# Side-chain substitutions in a minibinder against streptothricin acetyltransferase

The target, streptothricin acetyltransferase from Escherichia coli: MKISVIPEQVAETLDAENHFIVREVFDVHLSDQGFELSTRSVSPYRKDYISDDDSDEDSACYGAFIDQELVGKIELNSTWNDLASIEHIVVSHTHRGKGVAHSLIEFAKKWALSRQLLGIRLETQTNNVPACNLYAKCGFTLGGIDLFTYKTRPQVSNETAMYWYWFSGAQDDA

The starting design, a 78-residue minibinder: RRRPLTLLELLKMSDDDAEEYRREGGKPYSLAERRIIVRLYLQMQEKYGPGYDLDNPEDDPEFNRMVAKALAELAAAQ

Predicted complex (target, then binder):
């Protein structure tokens, strides 16, 4: 698998595949140990991530290629506090479950370090349990939630925003 | 007269958009066709540099011949 920069227009061709079937959601609890997650089964439904056209002109788009075919993308930016941000990550339905998203996240870590950034931040939602599990396996920590980010958006008003972080020295917690 | 959809617009269609376009008499690209066209565009950009413009594919006979040939081969293999 090869990962290389792609034009934004090419990256946008994957946005139509940015959906999955929700079968479980997180319930988030705060305790003395920090955030605790439990899962709750739901009647299956389709979640679509709607692409709006407000992409930051300073963002960078990278494609994942298998046999010269574009099968995934990641859109990266930097923030004012020296973190990279993952703006989008999409894997084609025909290549899901094959480590493409994991490879894109590992690429994002290298990208952040090469730009002298101190880590990565991303936003996801309580109904995206597969992505959250992947971020946790990649060494991300749930650093925050926002109960009201989506409250005024009827399509997503039942979702809670979740903010996951990776810091370049995280495995050195001695 | 209606403005034809650009190549990029055709490549970005969701399944719902493609179904509506088909109902209107349009011919959307399949996923396999879109992947081939994206691959060919990236080959042209490698050959001619980042200034190669996807938004005007009708102005490039080489690209059009490559797309037509590749899509015909895909159709014959199915």
């Amino acid at each position: 698998m090869k990962i290389s920069v792609i034009p934004e227009q090419v990256a946008e061709t994957l946005d139509a595949e940015n959906h999955f079937i929700v079968r479980e959601v997180f319930d988030v609890h705060l305790s003395d140990q920090g955030f605790e997650l439990s899962t709750r089964s739901v009647s299956p439904y389709r979640k679509d991530y709607i692409s709006d056209d407000d992409s930051d002109e300073d963002s960078a788009c990278y494609g994942a290629f298998i046999d010269q075919e574009l099968v995934g993308k990641i859109e990266l930016n930097s923030t004012w506090n020296d973190l990279a941000s993952i703006e989008h990550i999409v894997v084609s339905h025909t290549h899901r479950g094959k480590g493409v998203a994991h490879s894109l996240i590992e690429f994002a870590k290298k990208w952040a370090l090469s730009r002298q950034l101190l880590g990565i931040r991303l936003e996801t939602q309580t109904n995206n349990v597969p992505a959250c599990n992947l971020y946790a396996k990649c060494g991300f920590t749930l650093g925050g939630i926002d109960l009201f980010t989506y409250k005024t958006r009827p399509q997503v008003s039942n979702e809670t925003a979740m903010y996951w972080y990776w810091f370049s020295g995280a495995q050195d917690d001695a | 007269r209606r403005r034809p959809l650009t190549l990029l617009e055709l490549l970005k269609m969701s399944d719902d958009d493609a179904e509506e376009y088909r109902r209107e008499g349009g011919k959307p690209y399949s996923l396999a066709e879109r992947r081939i066209i994206v691959r060919l565009y990236l080959q042209m950009q490698e050959k001619y540099g980042p200034g190669y413009d996807l938004d005007n594919p009708e102005d490039d006979p080489e690209f059009n011949r490559m797309v037509a040939k590749a899509l015909a081969e895909l159709a014959a293999a199915q």

The site centres on a helical stretch of the target bearing Q9, V10, E12, T13, A16 and E17. Target residues V5, I6, P7, F65 and L70 add nonpolar surface, while R46, Q68, E69, S92 and T94 offer charges and hydrogen-bonding groups. The binder meets the site mainly through its first and third helices.

All structures and outcomes here are computed predictions, and none comes from an experiment. Each design is made from, and compared with, the best one so far, called the template. The starting design is the first template.

## L8Y

Binder L8, in helix 1, rests against target Q9. What happens when it becomes tyrosine?

The modelled interface deteriorates, and the binder can no longer be placed reliably. The larger, rigid ring may fit poorly where leucine sits.

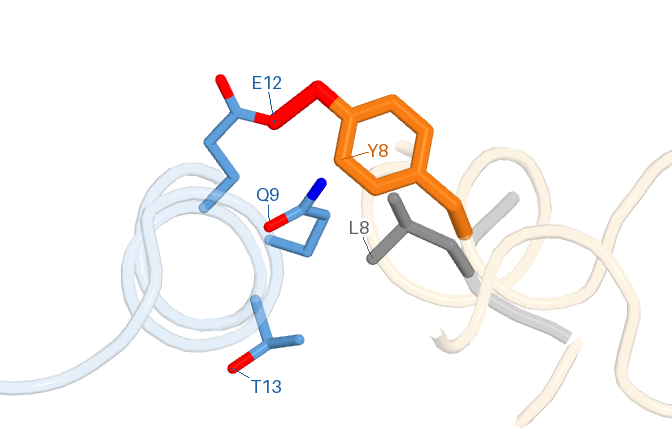
L8Y near target Q9, E12 and T13, with the old side chain gray, the new one orange and target residues blue. Throughout, dashed lines are the polar contacts of just the one model drawn; some don't hold up in repeat predictions, and the text doesn't count them.

## K12S and R23G

Binder K12, in helix 1, lies against target E12 and T13 and forms a salt bridge with E12. R23, in helix 2, has no lasting target contact. How do serine at 12 and glycine at 23 fare?

Together they make the modelled interface deteriorate, leaving the binding position uncertain. Serine cannot form the salt bridge, and glycine tends to loosen helices, so either could be responsible.

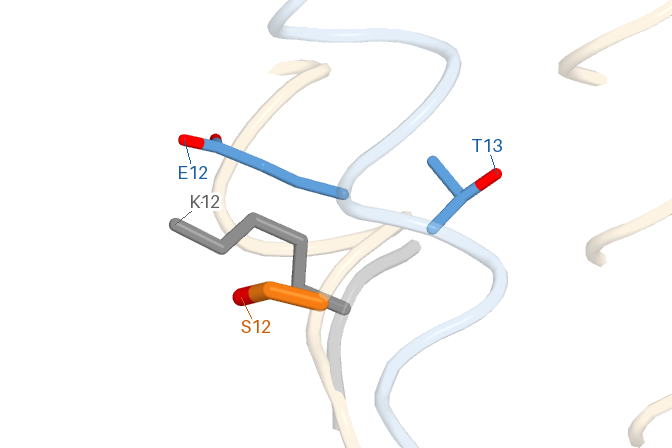
K12S, overlaid on the template's pose, with target E12 and T13.

## L8D and R35K

Binder L8 contacts target Q9, while R35, in helix 3, hydrogen-bonds to target S92 and T94. What follows from aspartate at 8 and lysine at 35?

The modelled interface deteriorates, and no dependable arrangement emerges. Aspartate puts a charge in place of a nonpolar contact. Lysine stays positive but lacks arginine's flat guanidinium group, which can reach several hydrogen-bond partners at once. Both changes may matter.

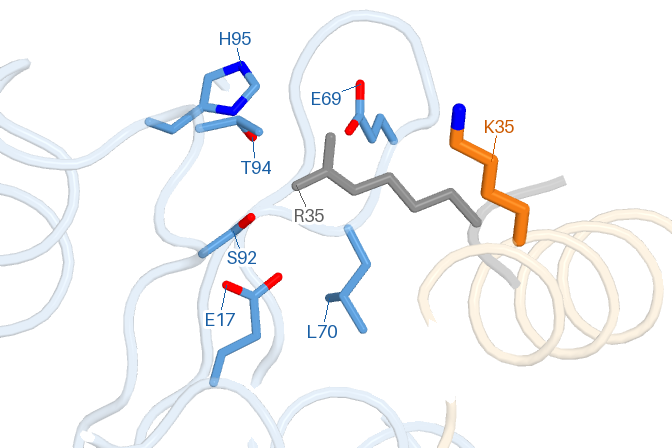
R35K among target residues including E69, S92 and T94.

## R39M and Y41F

In binder helix 3, R39 grazes target Q68 and E69, and Y41 leans on target V10. What do methionine at 39 and phenylalanine at 41 do?

With this pair the modelled interface deteriorates, and the new contacts cannot be read. Methionine removes a positive charge near acidic E69, a plausible cost. Phenylalanine removes only a hydroxyl, whose effect is not separated here.

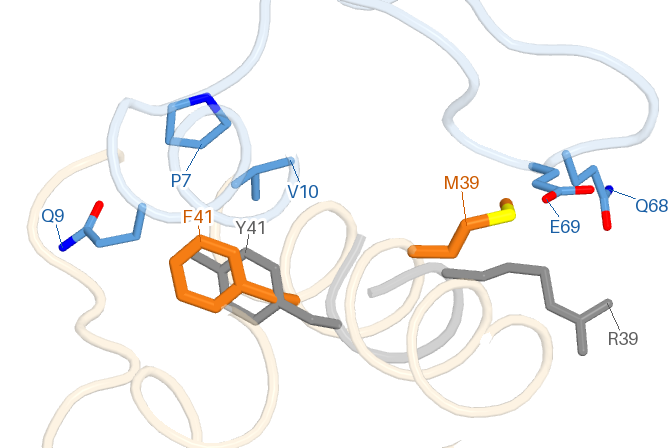
Y41F and R39M with target P7, Q9, V10, Q68 and E69.

## R39Y

What if binder R39, only just reaching target Q68 and E69, changes alone to tyrosine?

The modelled interface deteriorates, and the binder's placement becomes doubtful. Tyrosine, like methionine, is uncharged, so arginine may supply an electrostatic attraction that needs little direct contact.

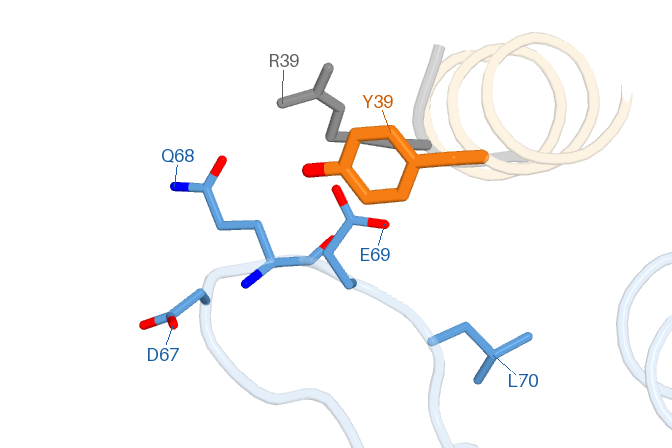
R39Y, overlaid on the template's pose, with target D67, Q68, E69 and L70.

## L8Q and L31R

Binder L8 meets target Q9, and L31, in helix 3, brushes target E17, S92 and T94. How does the design respond to glutamine at 8 and arginine at 31?

Its modelled interface deteriorates, with no trustworthy geometry. Arginine could in principle pair with target E17, but replacing two leucines with polar residues seems to cost more than any such gain.

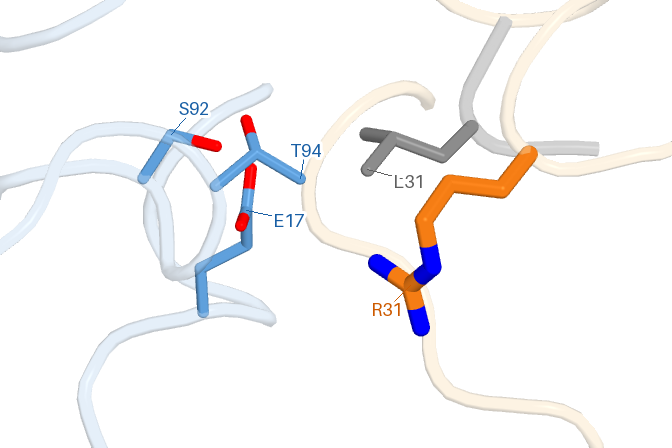
L31R, overlaid on the template's pose, with target E17, S92 and T94.

## L31S and R35L

Binder L31 skims target E17, S92 and T94, and R35, a helical turn away, hydrogen-bonds to the last two. What comes of serine at 31 and leucine at 35?

The modelled interface deteriorates, and the binder finds no clear position. Leucine's side chain cannot make those hydrogen bonds, a likely cause, though serine may also weaken the helix.

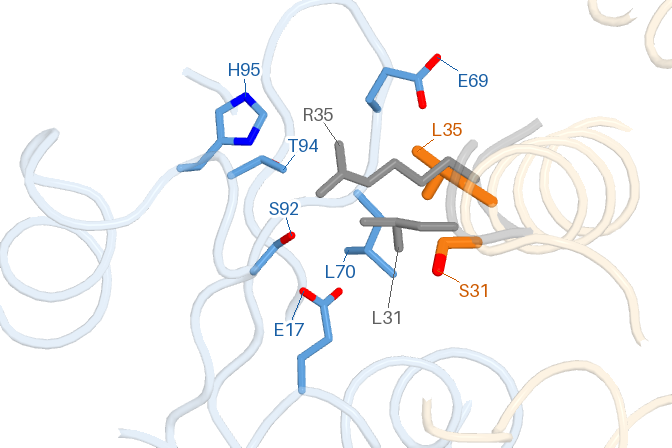
R35L and L31S, overlaid on the template's pose, near target E17, E69, S92 and T94.

## R35L

With L31 left in place, what happens when leucine replaces binder R35, the partner of target S92 and T94?

This substitution alone makes the modelled interface deteriorate and leaves the docking unresolved. These two hydroxyl-bearing target residues probably suit a long hydrogen-bond donor.

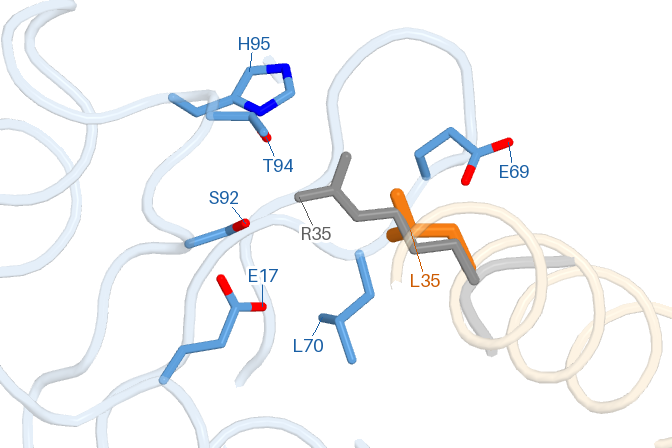
R35L, overlaid on the template's pose, near target E69, S92 and T94.

## K12T

Binder K12 touches target T13 and pairs with the charge of target E12. What is the effect of threonine here?

The modelled interface deteriorates, without a reliable bound structure. Threonine is short and neutral, so loss of the salt bridge is the simplest explanation. Its branch next to the backbone also suits helices poorly.

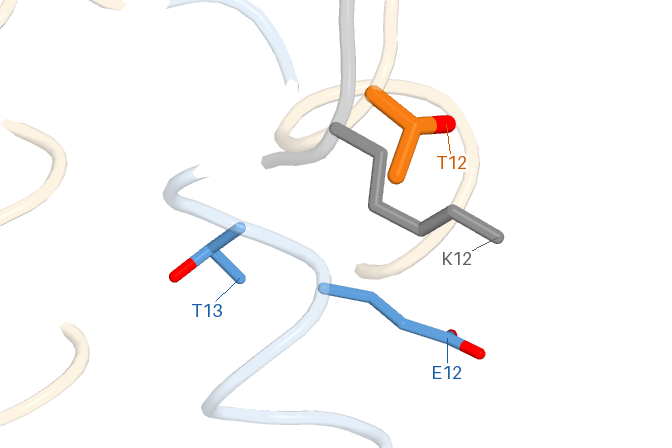
K12T, overlaid on the template's pose, with target E12 and T13.

## L31A and A72D

Binder L31 lightly touches target E17, S92 and T94, whereas A72, in helix 4, has no consistent target partner. How do alanine at 31 and aspartate at 72 perform?

The modelled interface deteriorates, and the binder's position is unclear. The faint original contacts do not explain this. The starting design remains the template.

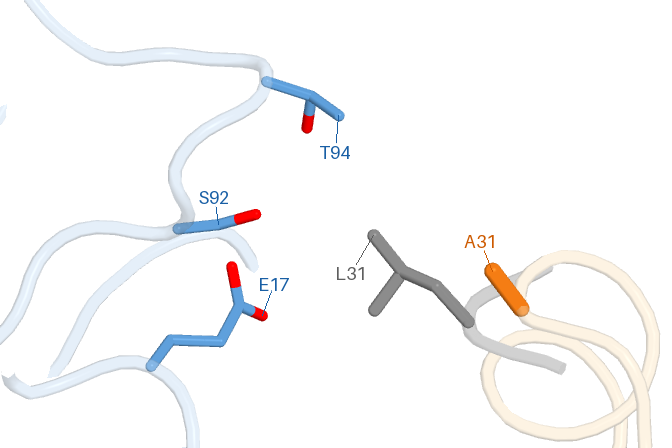
L31A with target E17, S92 and T94.

## Q45W

Binder Q45, in helix 3, makes glancing contact with target P7. What does tryptophan do in its place?

The modelled interface improves greatly. W45 lies across target V5, I6 and P7, although binder V38 loses contact with target L70. The broad indole ring probably buries nonpolar surface that the smaller, polar glutamine leaves exposed. This design becomes the template.

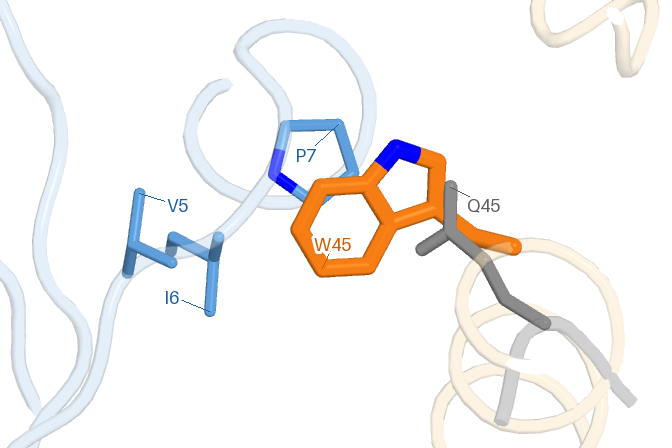
Q45W with target V5, I6 and P7.

## S14N and Y41F

Binder S14, in a loop, just reaches target A16, and Y41 rests on target V10. What results from asparagine at 14 and phenylalanine at 41?

The modelled interface improves, and both substitutions join the template. N14 settles against A16, and F41 keeps the V10 contact. Binder D15 gains a salt bridge with target R46, and binder V38 regains target L70.

Phenylalanine may suit the nonpolar valine, and asparagine may shift the loop next to D15. Neither can take sole credit, especially as Y41F also appears in the unfavorable pairing with R39M.

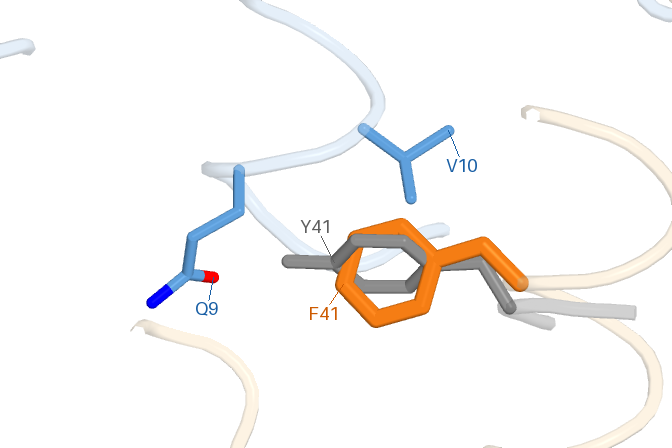
Y41F with target Q9 and V10.

## K12E

In this template, binder K12 lies against target E12 and forms a salt bridge with it. What happens with glutamate at 12?

The modelled interface deteriorates, so lysine stays. The new glutamate still touches target E12, bringing two negative charges together, and binder R35 gains a contact with target E69. As with serine and threonine, the missing positive charge probably matters, here with repulsion added.

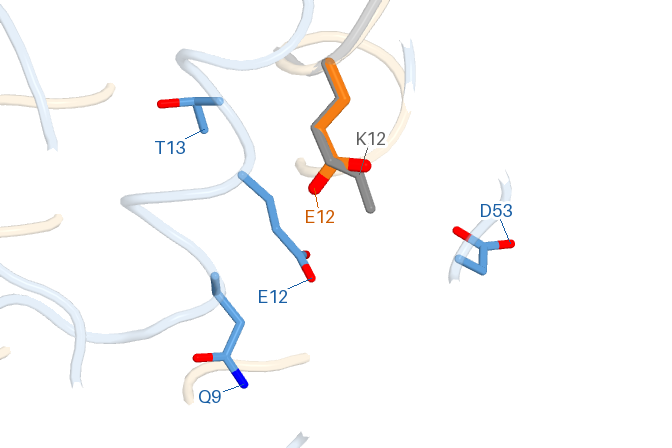
K12E with target Q9, E12, T13 and D53.

## R34D and L54N

Binder R34, in helix 3, grazes target A16, and L54, in a loop, nestles against target P7 and Q9. How do aspartate at 34 and asparagine at 54 compare?

The modelled interface deteriorates sharply, and no credible placement remains. Polar asparagine is probably a poor replacement for leucine against the proline ring. The charge reversal at 34, near an acidic target helix, could also contribute.

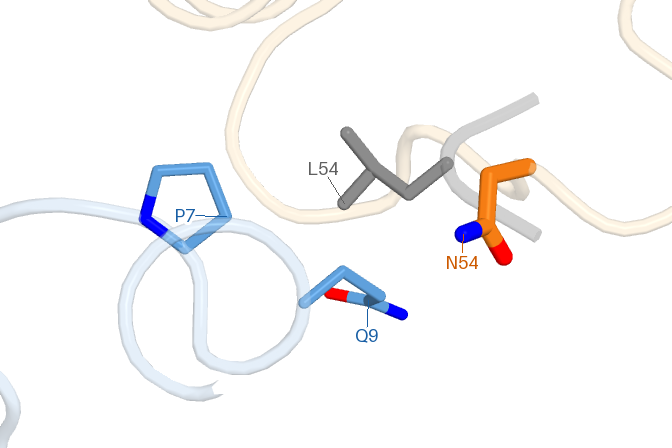
L54N, overlaid on the template's pose, with target P7 and Q9.

## K12Y and D55T

Binder K12 pairs with target E12, and D55, in a loop, hydrogen-bonds to target Q9. What do tyrosine at 12 and threonine at 55 bring?

They bring a large deterioration of the modelled interface, with the contacts too uncertain to describe. Tyrosine cannot keep the salt bridge, and threonine may not reach Q9, so two polar anchors may be lost together.

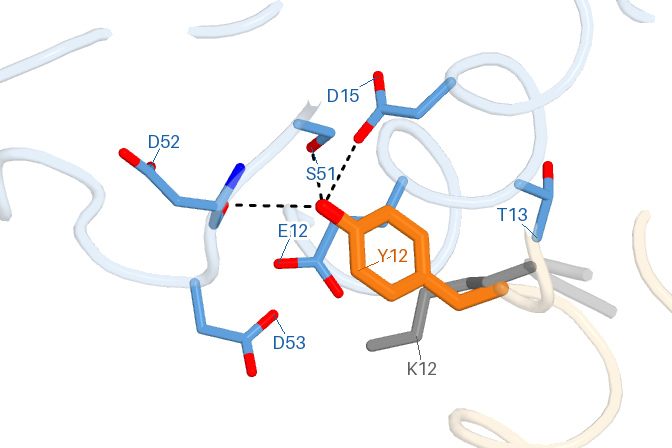
K12Y among target residues including E12, T13 and D53.

## F41M and E73A

Binder F41 sits against target V10, while E73, in helix 4, makes no persistent target contact. What follows from methionine at 41 and alanine at 73?

Here the modelled interface improves, and both substitutions are carried forward. M41 keeps the V10 contact, and A73 still has no regular target partner. Binder D55 now also rests against target Q9, while binder V38 loses target L70.

Flexible methionine may fit around valine more easily than a ring does. Alternatively, alanine may help by removing a negative charge from a binder facing an acidic site.

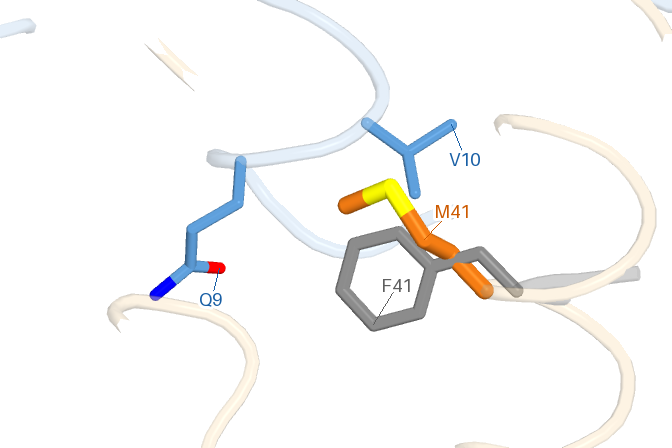
F41M with target Q9 and V10.

## L11K and N14Y

Binder L11, in helix 1, presses against target T13, and N14 now only brushes target A16 and I50. How do lysine at 11 and tyrosine at 14 fare?

The modelled interface deteriorates markedly, leaving no dependable pose, and neither substitution is kept. Lysine may bury a charge where leucine fits snugly, and tyrosine may crowd the loop.

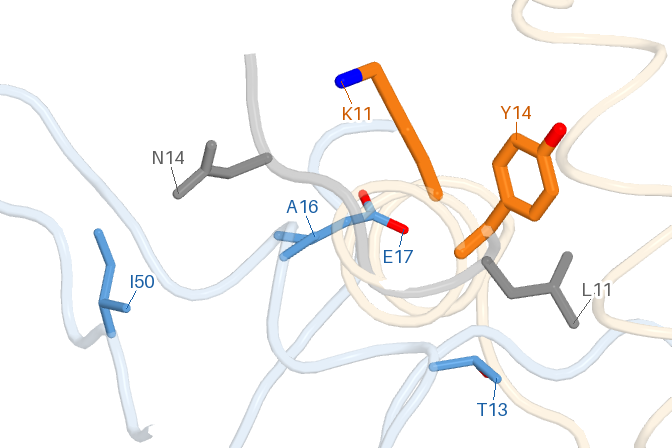
N14Y and L11K, overlaid on the template's pose, with target T13, A16, E17 and I50.

## The best design

The best design comes from the F41M and E73A step. It differs from the start by S14N, Y41M, Q45W and E73A, and its modelled interface is far better and confidently predicted.

Its sequence: RRRPLTLLELLKMNDDDAEEYRREGGKPYSLAERRIIVRLMLQMWEKYGPGYDLDNPEDDPEFNRMVAKALAALAAAQ

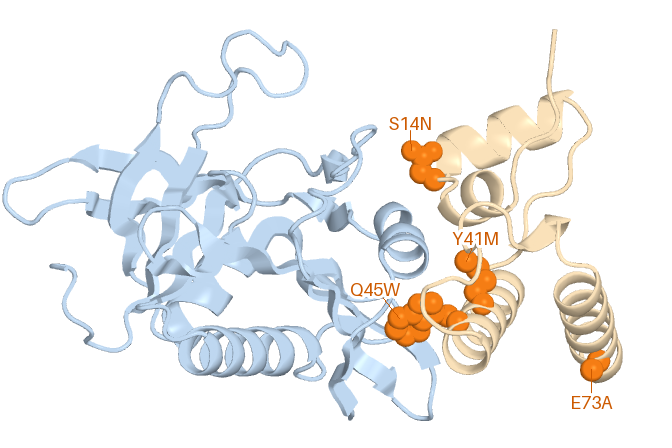
The whole final complex, with the target pale blue, the binder pale orange and side chains that differ from the start as orange spheres.

## What this target wants from a binder

The predictions favor nonpolar coverage around target P7 and V10. Tryptophan at binder position 45, resting on P7 in the best design, is the only gain traced to a single substitution. Beside it, binder M41 covers V10, L42 meets target P7, V10 and F65, and L54 meets target P7 and Q9. Aliphatic binder residues continue along the target helix, with L8 on Q9 and both L11 and V38 on T13.

Around this core, the predictions favor complementary polar groups: a positive K12 facing target E12, and R35 hydrogen-bonding to target S92 and T94 while pairing with E69. Binder D15 pairs with target R46 and D55 hydrogen-bonds to target Q9, though neither is tested alone.

Single substitutions argue against removing or reversing the charge at binder position 12, leucine at 35, and tyrosine at 8 or 39. Paired substitutions suggest, less firmly, keeping the leucines at 11, 31 and 54 and avoiding a negative charge at 34.